# Nanobody substitutions against an Arenibacter nuclear transport factor 2 family protein

The target is a nuclear transport factor 2 family protein from an unclassified Arenibacter, possibly just one domain of it.

Target sequence: MKSRVDAFHMADTTLNSDGVVDLLWPEFIMLADGNYIAYDNVREGTKAFMASLESFDSEWKNVRIIPIGNNHAISSFIFTDSLVAKDGTISQSQGPNTFVWEKRDGIWKVIYGDVDHYPME

Starting nanobody, numbered sequentially along the chain: DVQLVESGGGLVQAGGSLRLSCAASGFTISDVYVYWGRQAPGKGREWVSGISARTDKPAYASSVKGRFTISRDNAKNTLYLQMNNLKPEDTALYYCVKLPGSGDRISRASFFSLYWGQGTQVTVSS

All structures and changes in binding described here come from computation, and none has been measured.

## CDR2 and the helix contact of CDR3

Taken alone, proline in place of Ala59 may well leave the nanobody binding as tightly as the starting design, our initial parent sequence. Ala59, in CDR2, rests against the target's loop residues Lys86 and Asp87, and proline does the same. Nearby, the binder's Thr55 gains a hydrogen bond to Asp87, while its Ser52 and Ala109 lose contact with the target. A compact, uncharged ring seems to fit without offering any net advantage, so alanine stays.

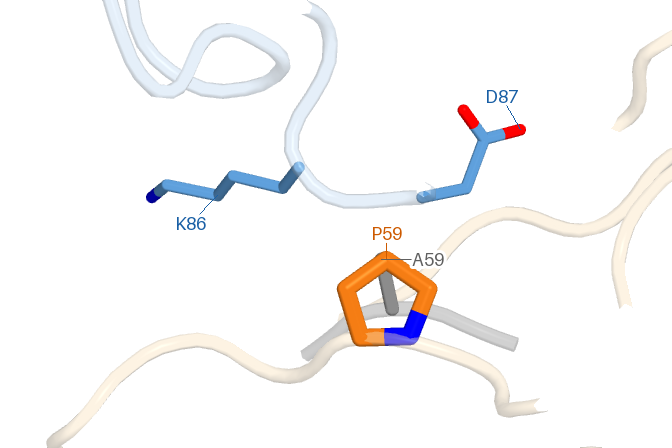
Proline in place of Ala59 beside Lys86 and Asp87, with the old side chain in gray, the new one in orange and target residues in blue. In every panel, a dashed line is a polar contact in that particular model; the discussion ignores those that don't recur across predictions.

With tyrosine in place of Lys57, also in CDR2, the binder is expected to track the parent sequence closely. Both side chains lie against the target's Asp87. You might expect a lysine to matter next to an aspartate, but the model shows no salt bridge there, which may be why its charge is dispensable. Lys57 is kept.

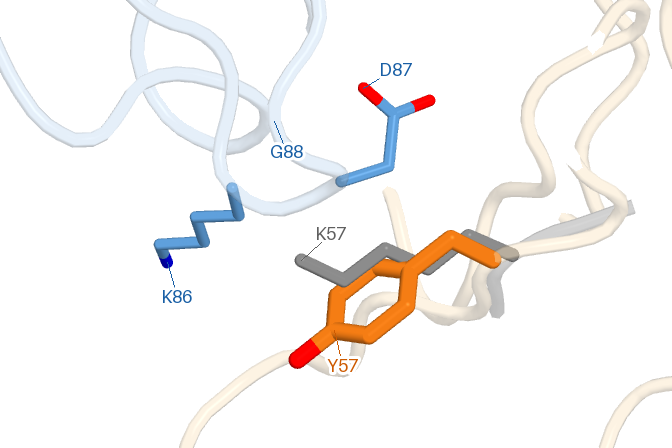
Tyrosine in place of Lys57, near the target's Lys86, Asp87 and Gly88.

For binding to the target, leucine in place of Phe111 is predicted to be harmful. This CDR3 phenylalanine covers Gly45, Ala48 and Phe49 on a target helix, where the small glycine and alanine leave room for a flat ring. The mutant cannot be placed reliably, so its contacts are unknown. Presumably hydrophobicity alone does not replace the ring's shape, and Phe111 stays.

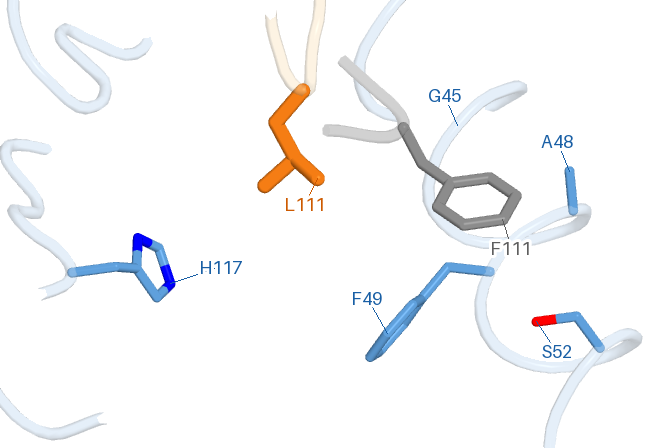
Leucine in place of Phe111, overlaid on the parent's pose beside the target's Gly45, Ala48 and Phe49.

On its own, asparagine in place of Ser52 may well bind far more tightly than the parent sequence. The CDR2 serine merely leans on the target's Asp87. Asparagine keeps that contact and hydrogen bonds to Asp87's backbone and to Thr89, while its own backbone also bonds to Asp87. The longer, neutral amide can both donate and accept hydrogen bonds, which plausibly suits this polar loop. Although the binder's Ala109 loses touch with the target's His117, this mutant becomes the parent sequence.

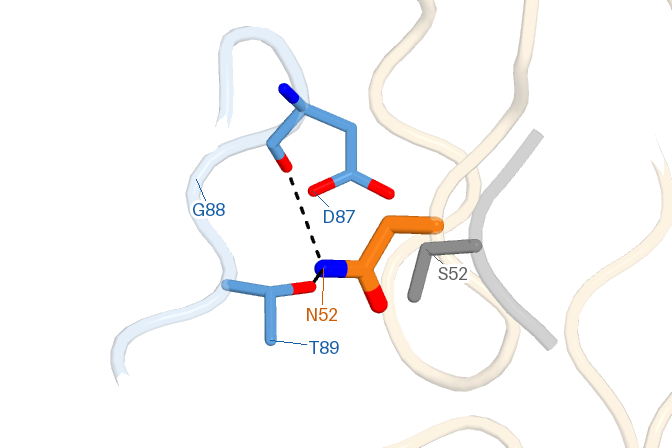
Asparagine in place of Ser52, with the target's Asp87, Gly88 and Thr89.

## Around the target's strands and the Asp87 loop

As long as it carries aspartate in place of Arg105, the binder is predicted to underperform the parent sequence by a wide margin. Arg105, in CDR3, only grazes the target's Ser91 and Pro119, yet the mutant has no dependable pose. Such light contacts don't explain the loss. Reversing the charge might disfavor approach to a target with many acidic residues, or disturb CDR3 itself. Arginine is retained.

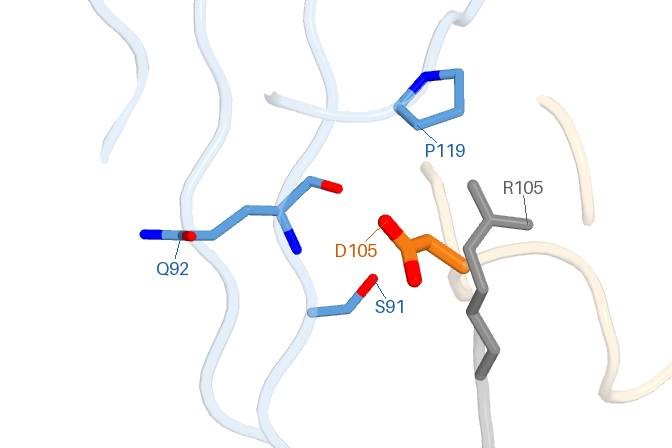
Aspartate in place of Arg105, near the target's Ser91, Gln92 and Pro119.

Glutamate in place of Ala59 comes out as very harmful to predicted binding. Alanine's snug contact with the target's Lys86 and Asp87 gives way to a complex that cannot be modelled with confidence. Since proline is tolerated here, the likely trouble is glutamate's length, its negative charge beside Asp87, or both. The neighboring Lys86 apparently does not compensate, and Ala59 remains.

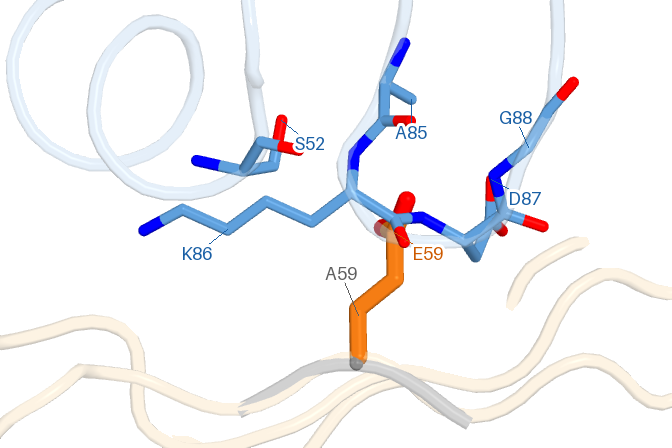
Glutamate in place of Ala59, overlaid on the parent's pose near the target's Ser52, Lys86 and Asp87.

Taken alone, threonine in place of Ser107 may well tighten binding relative to the parent sequence. This CDR3 serine only brushes the target's Phe49 and Leu83, whereas threonine settles against His117 on a strand. Its extra methyl group probably supplies useful packing surface while preserving the hydroxyl. The binder's adjacent Ile106 loses contact with Leu83, but Thr107 is carried forward alongside Asn52.

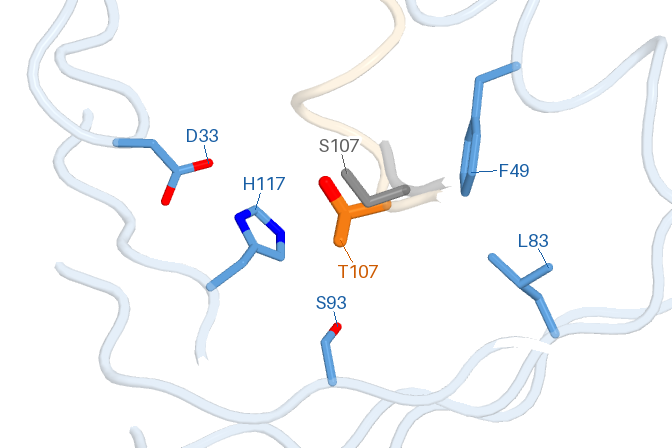
Threonine in place of Ser107, among the target's Phe49, Leu83 and His117.

## The target's helices and polar contacts

With alanine in place of Tyr35, predicted binding stays close to that of the parent sequence. The CDR1 tyrosine now just skims the target's Ala48, and alanine makes no lasting contact. Elsewhere, the binder's Asn52 trades its backbone-mediated bonds with Asp87 for a different hydrogen bond to that residue, and Ile106 and Phe112 pick up the target's Leu83 and Ala32, respectively. The ring appears to contribute little, but removing it gains nothing, so Tyr35 stays.

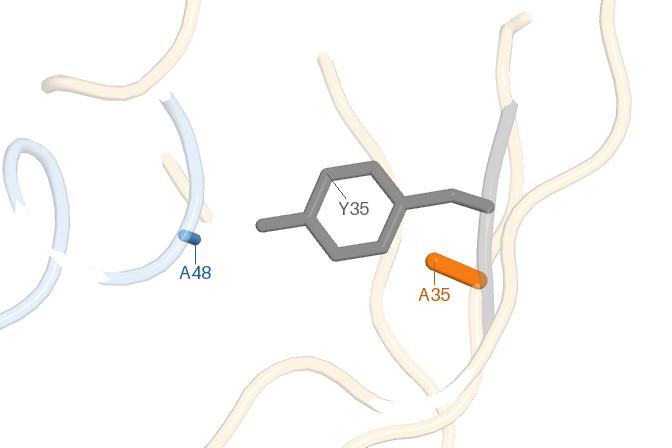
Alanine in place of Tyr35, opposite the target's Ala48.

For binding to the target, glutamine in place of Arg108 is computed to be severely harmful. This CDR3 arginine forms a salt bridge with the target's Asp12 and lies along Phe49. Glutamine still touches Phe49 and finds a hydrogen bond to Thr46, and the binder's Phe112 gains contact with Ala32, but the salt bridge is gone. That points to the charge pair as the part a neutral amide cannot replace. Arg108 is kept.

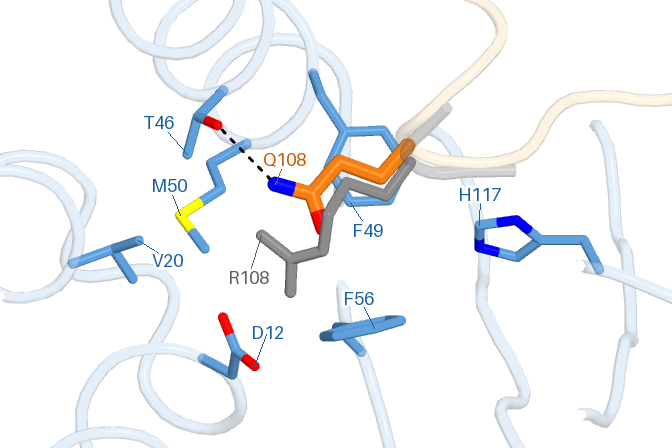
Glutamine in place of Arg108, with the target's Asp12, Thr46 and Phe49.

By itself, aspartate in place of Asn52 may well bind far less tightly than the parent sequence. Asparagine's hydrogen bonds to the target's Asp87 and Thr89 give way to no trustworthy pose at all. The two side chains are nearly the same shape, so chemistry is the likely cause: aspartate lacks the amide's donor group and brings a negative charge up to Asp87. Asn52 stays.

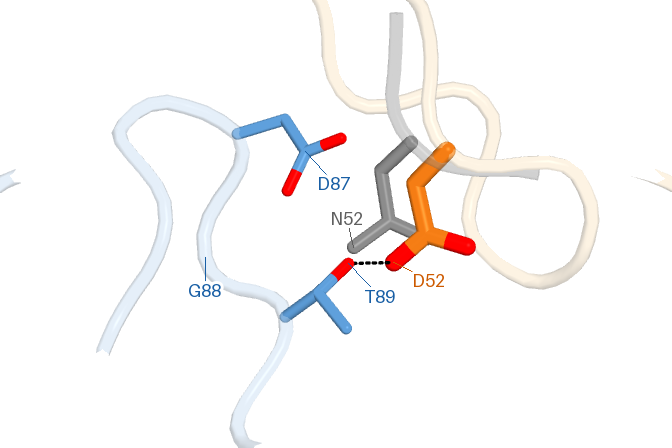
Aspartate in place of Asn52, beside the target's Asp87, Gly88 and Thr89.

## The CDR3 hydrophobic patch and the interface rim

With leucine in place of Ser113 and alanine in place of Leu114, the binder is expected to outbind the parent sequence. Ser113 hardly reaches the target's strand residues Asn35 and Ile37, while leucine packs against both, extending the nonpolar contact that the binder's Phe112 makes with Ile37. Position 114 has no persistent target contact before or after. The new packing is an appealing explanation, but the substitutions arrive together and neither can take sole credit. Both join the parent sequence.

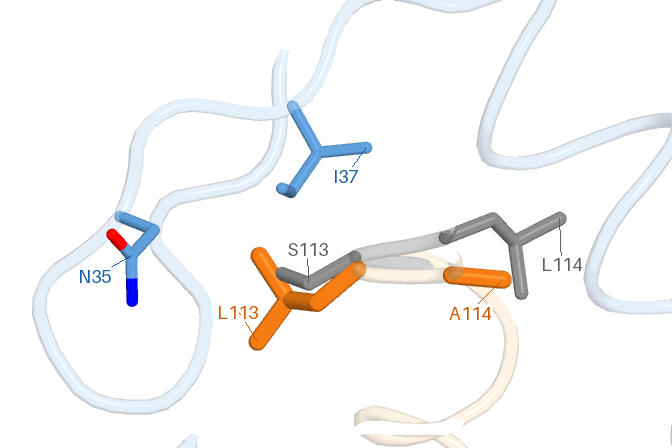
Leucine in place of Ser113 and alanine in place of Leu114, with the target's Asn35 and Ile37.

Combining arginine in place of Phe111 with serine in place of Leu113 is predicted to harm binding. Arg111 forms a salt bridge with the target's Asp12 and touches Thr46 and Phe49, giving up Gly45 and Ala48, while Ser113 lets go of Asn35 and Ile37. The whole pose shifts. The binder's Tyr35 gains a hydrogen bond to Ala48's backbone and its Arg45 swaps a backbone bond for a salt bridge with Glu44, but Trp47 leaves Ala48 and Asn52 loses a bond to Asp87.

The new charge pairs apparently fail to make up for what is lost, though the blame cannot be divided between the substitutions. Neither is kept.

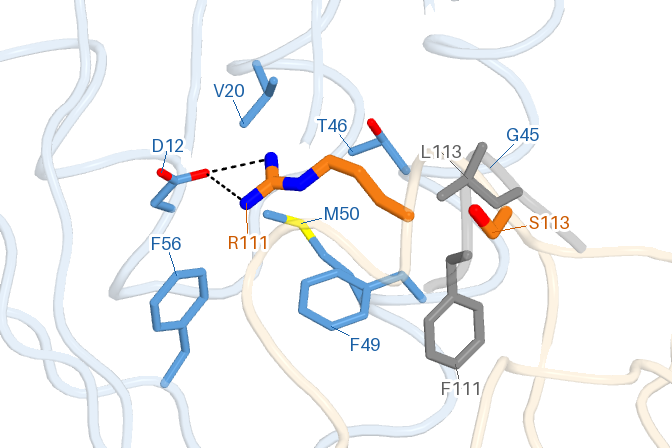
Arginine in place of Phe111 and serine in place of Leu113, with target residues including Asp12, Thr46 and Phe49.

Taken alone, aspartate in place of Phe111 may well weaken binding drastically compared with the parent sequence. The ring's cover over the target's Gly45, Ala48 and Phe49 is removed, and no credible pose emerges. A short, charged side chain is a poor match for that nonpolar surface, which could explain why it fares worse than leucine. Phenylalanine remains.

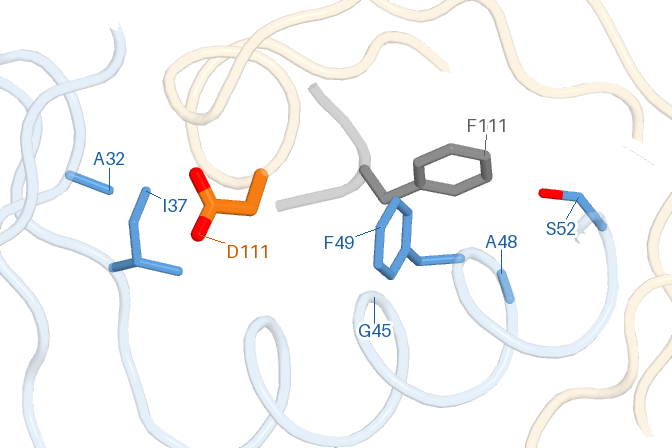
Aspartate in place of Phe111, overlaid on the parent's pose near the target's Gly45, Ala48 and Phe49.

Given threonine in place of Pro58, the binder is predicted to keep pace with the parent sequence. This CDR2 proline makes only glancing contact with the target's Lys86 and Asp87, and threonine with Lys86 alone. The binder's Phe111 also gains contact with the target's Ser52. Position 58 seems too peripheral for this swap to matter, and proline stays.

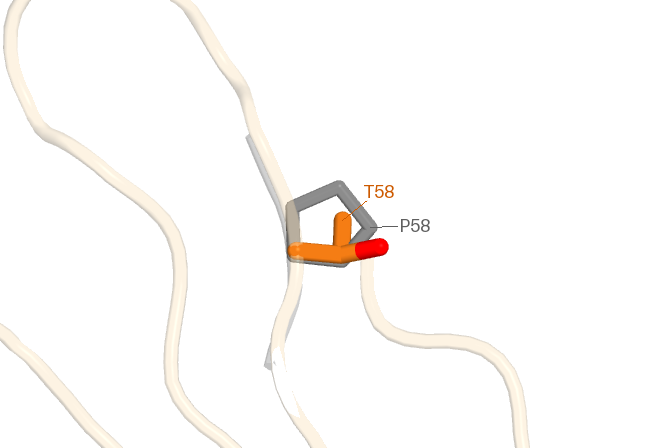
Threonine in place of Pro58, with no target residue close enough to be drawn.

For modelled binding, alanine in place of Ile106 is harmful. Ile106, in CDR3, hydrogen bonds through its backbone to the target's Ser91, whereas alanine holds no stable contact. The binder's Asn52 also loses its backbone-mediated bonds with Asp87, although Tyr35 gains packing on Ala48. Alanine has the same backbone groups, so the branched side chain probably helps hold the loop in position. Ile106 is retained.

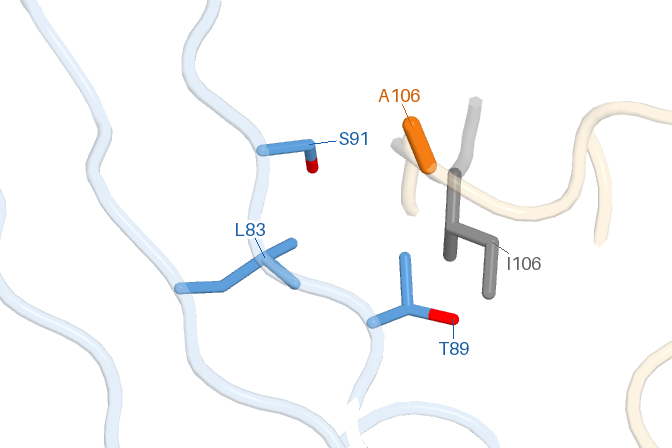
Alanine in place of Ile106, near the target's Leu83, Thr89 and Ser91.

## What this target wants from a binder

The best design overall carries Asn52, Thr107, Leu113 and Ala114. It is predicted to bind far better than the starting nanobody, with a confidently modelled interface.

Final sequence: DVQLVESGGGLVQAGGSLRLSCAASGFTISDVYVYWGRQAPGKGREWVSGINARTDKPAYASSVKGRFTISRDNAKNTLYLQMNNLKPEDTALYYCVKLPGSGDRITRASFFLAYWGQGTQVTVSS

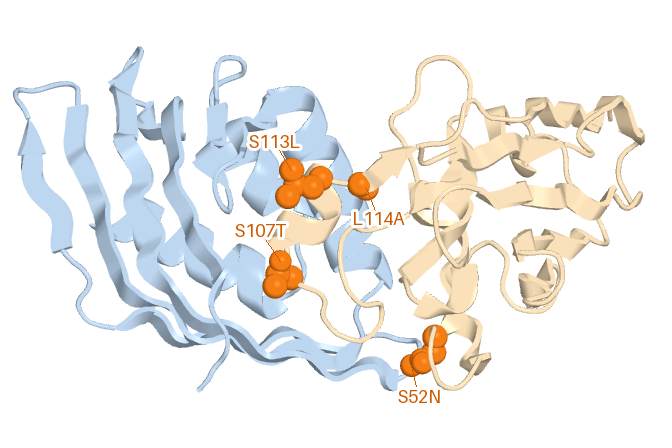
The whole final complex, with the target in pale blue, the binder in pale orange and side chains that differ from the start as orange spheres.

The predictions favor a CDR3 that pairs nonpolar packing with a well-placed positive charge. That means an aromatic ring at 111 over the target's Gly45, Ala48 and Phe49, and arginine at 108 to meet Asp12. They also favor Arg105 near Pro119, the branched Ile106 by Ser91, threonine at 107 against His117, and Leu113 against Asn35 and Ile37, tested as a gain only together with Ala114.

In CDR2, they favor a neutral amide at 52 to hydrogen bond with the target's Asp87 and Thr89, and a compact, uncharged residue at 59. Binder positions 35, 57 and 58 tolerate the substitutions tried. The binder's Phe112, on Met30, Ile37, Val42 and Gly45, and its framework residues Arg45, on Glu44, and Trp47, on Ala48, Ala51, Ser52 and Lys86, also form part of the interface but are never varied.

Above all, the predictions argue against introducing acidic side chains at 52, 59, 105 or 111, each of which brings a large computed loss. They also disfavor neutralizing Arg108, trimming Ile106 or giving up the ring at 111.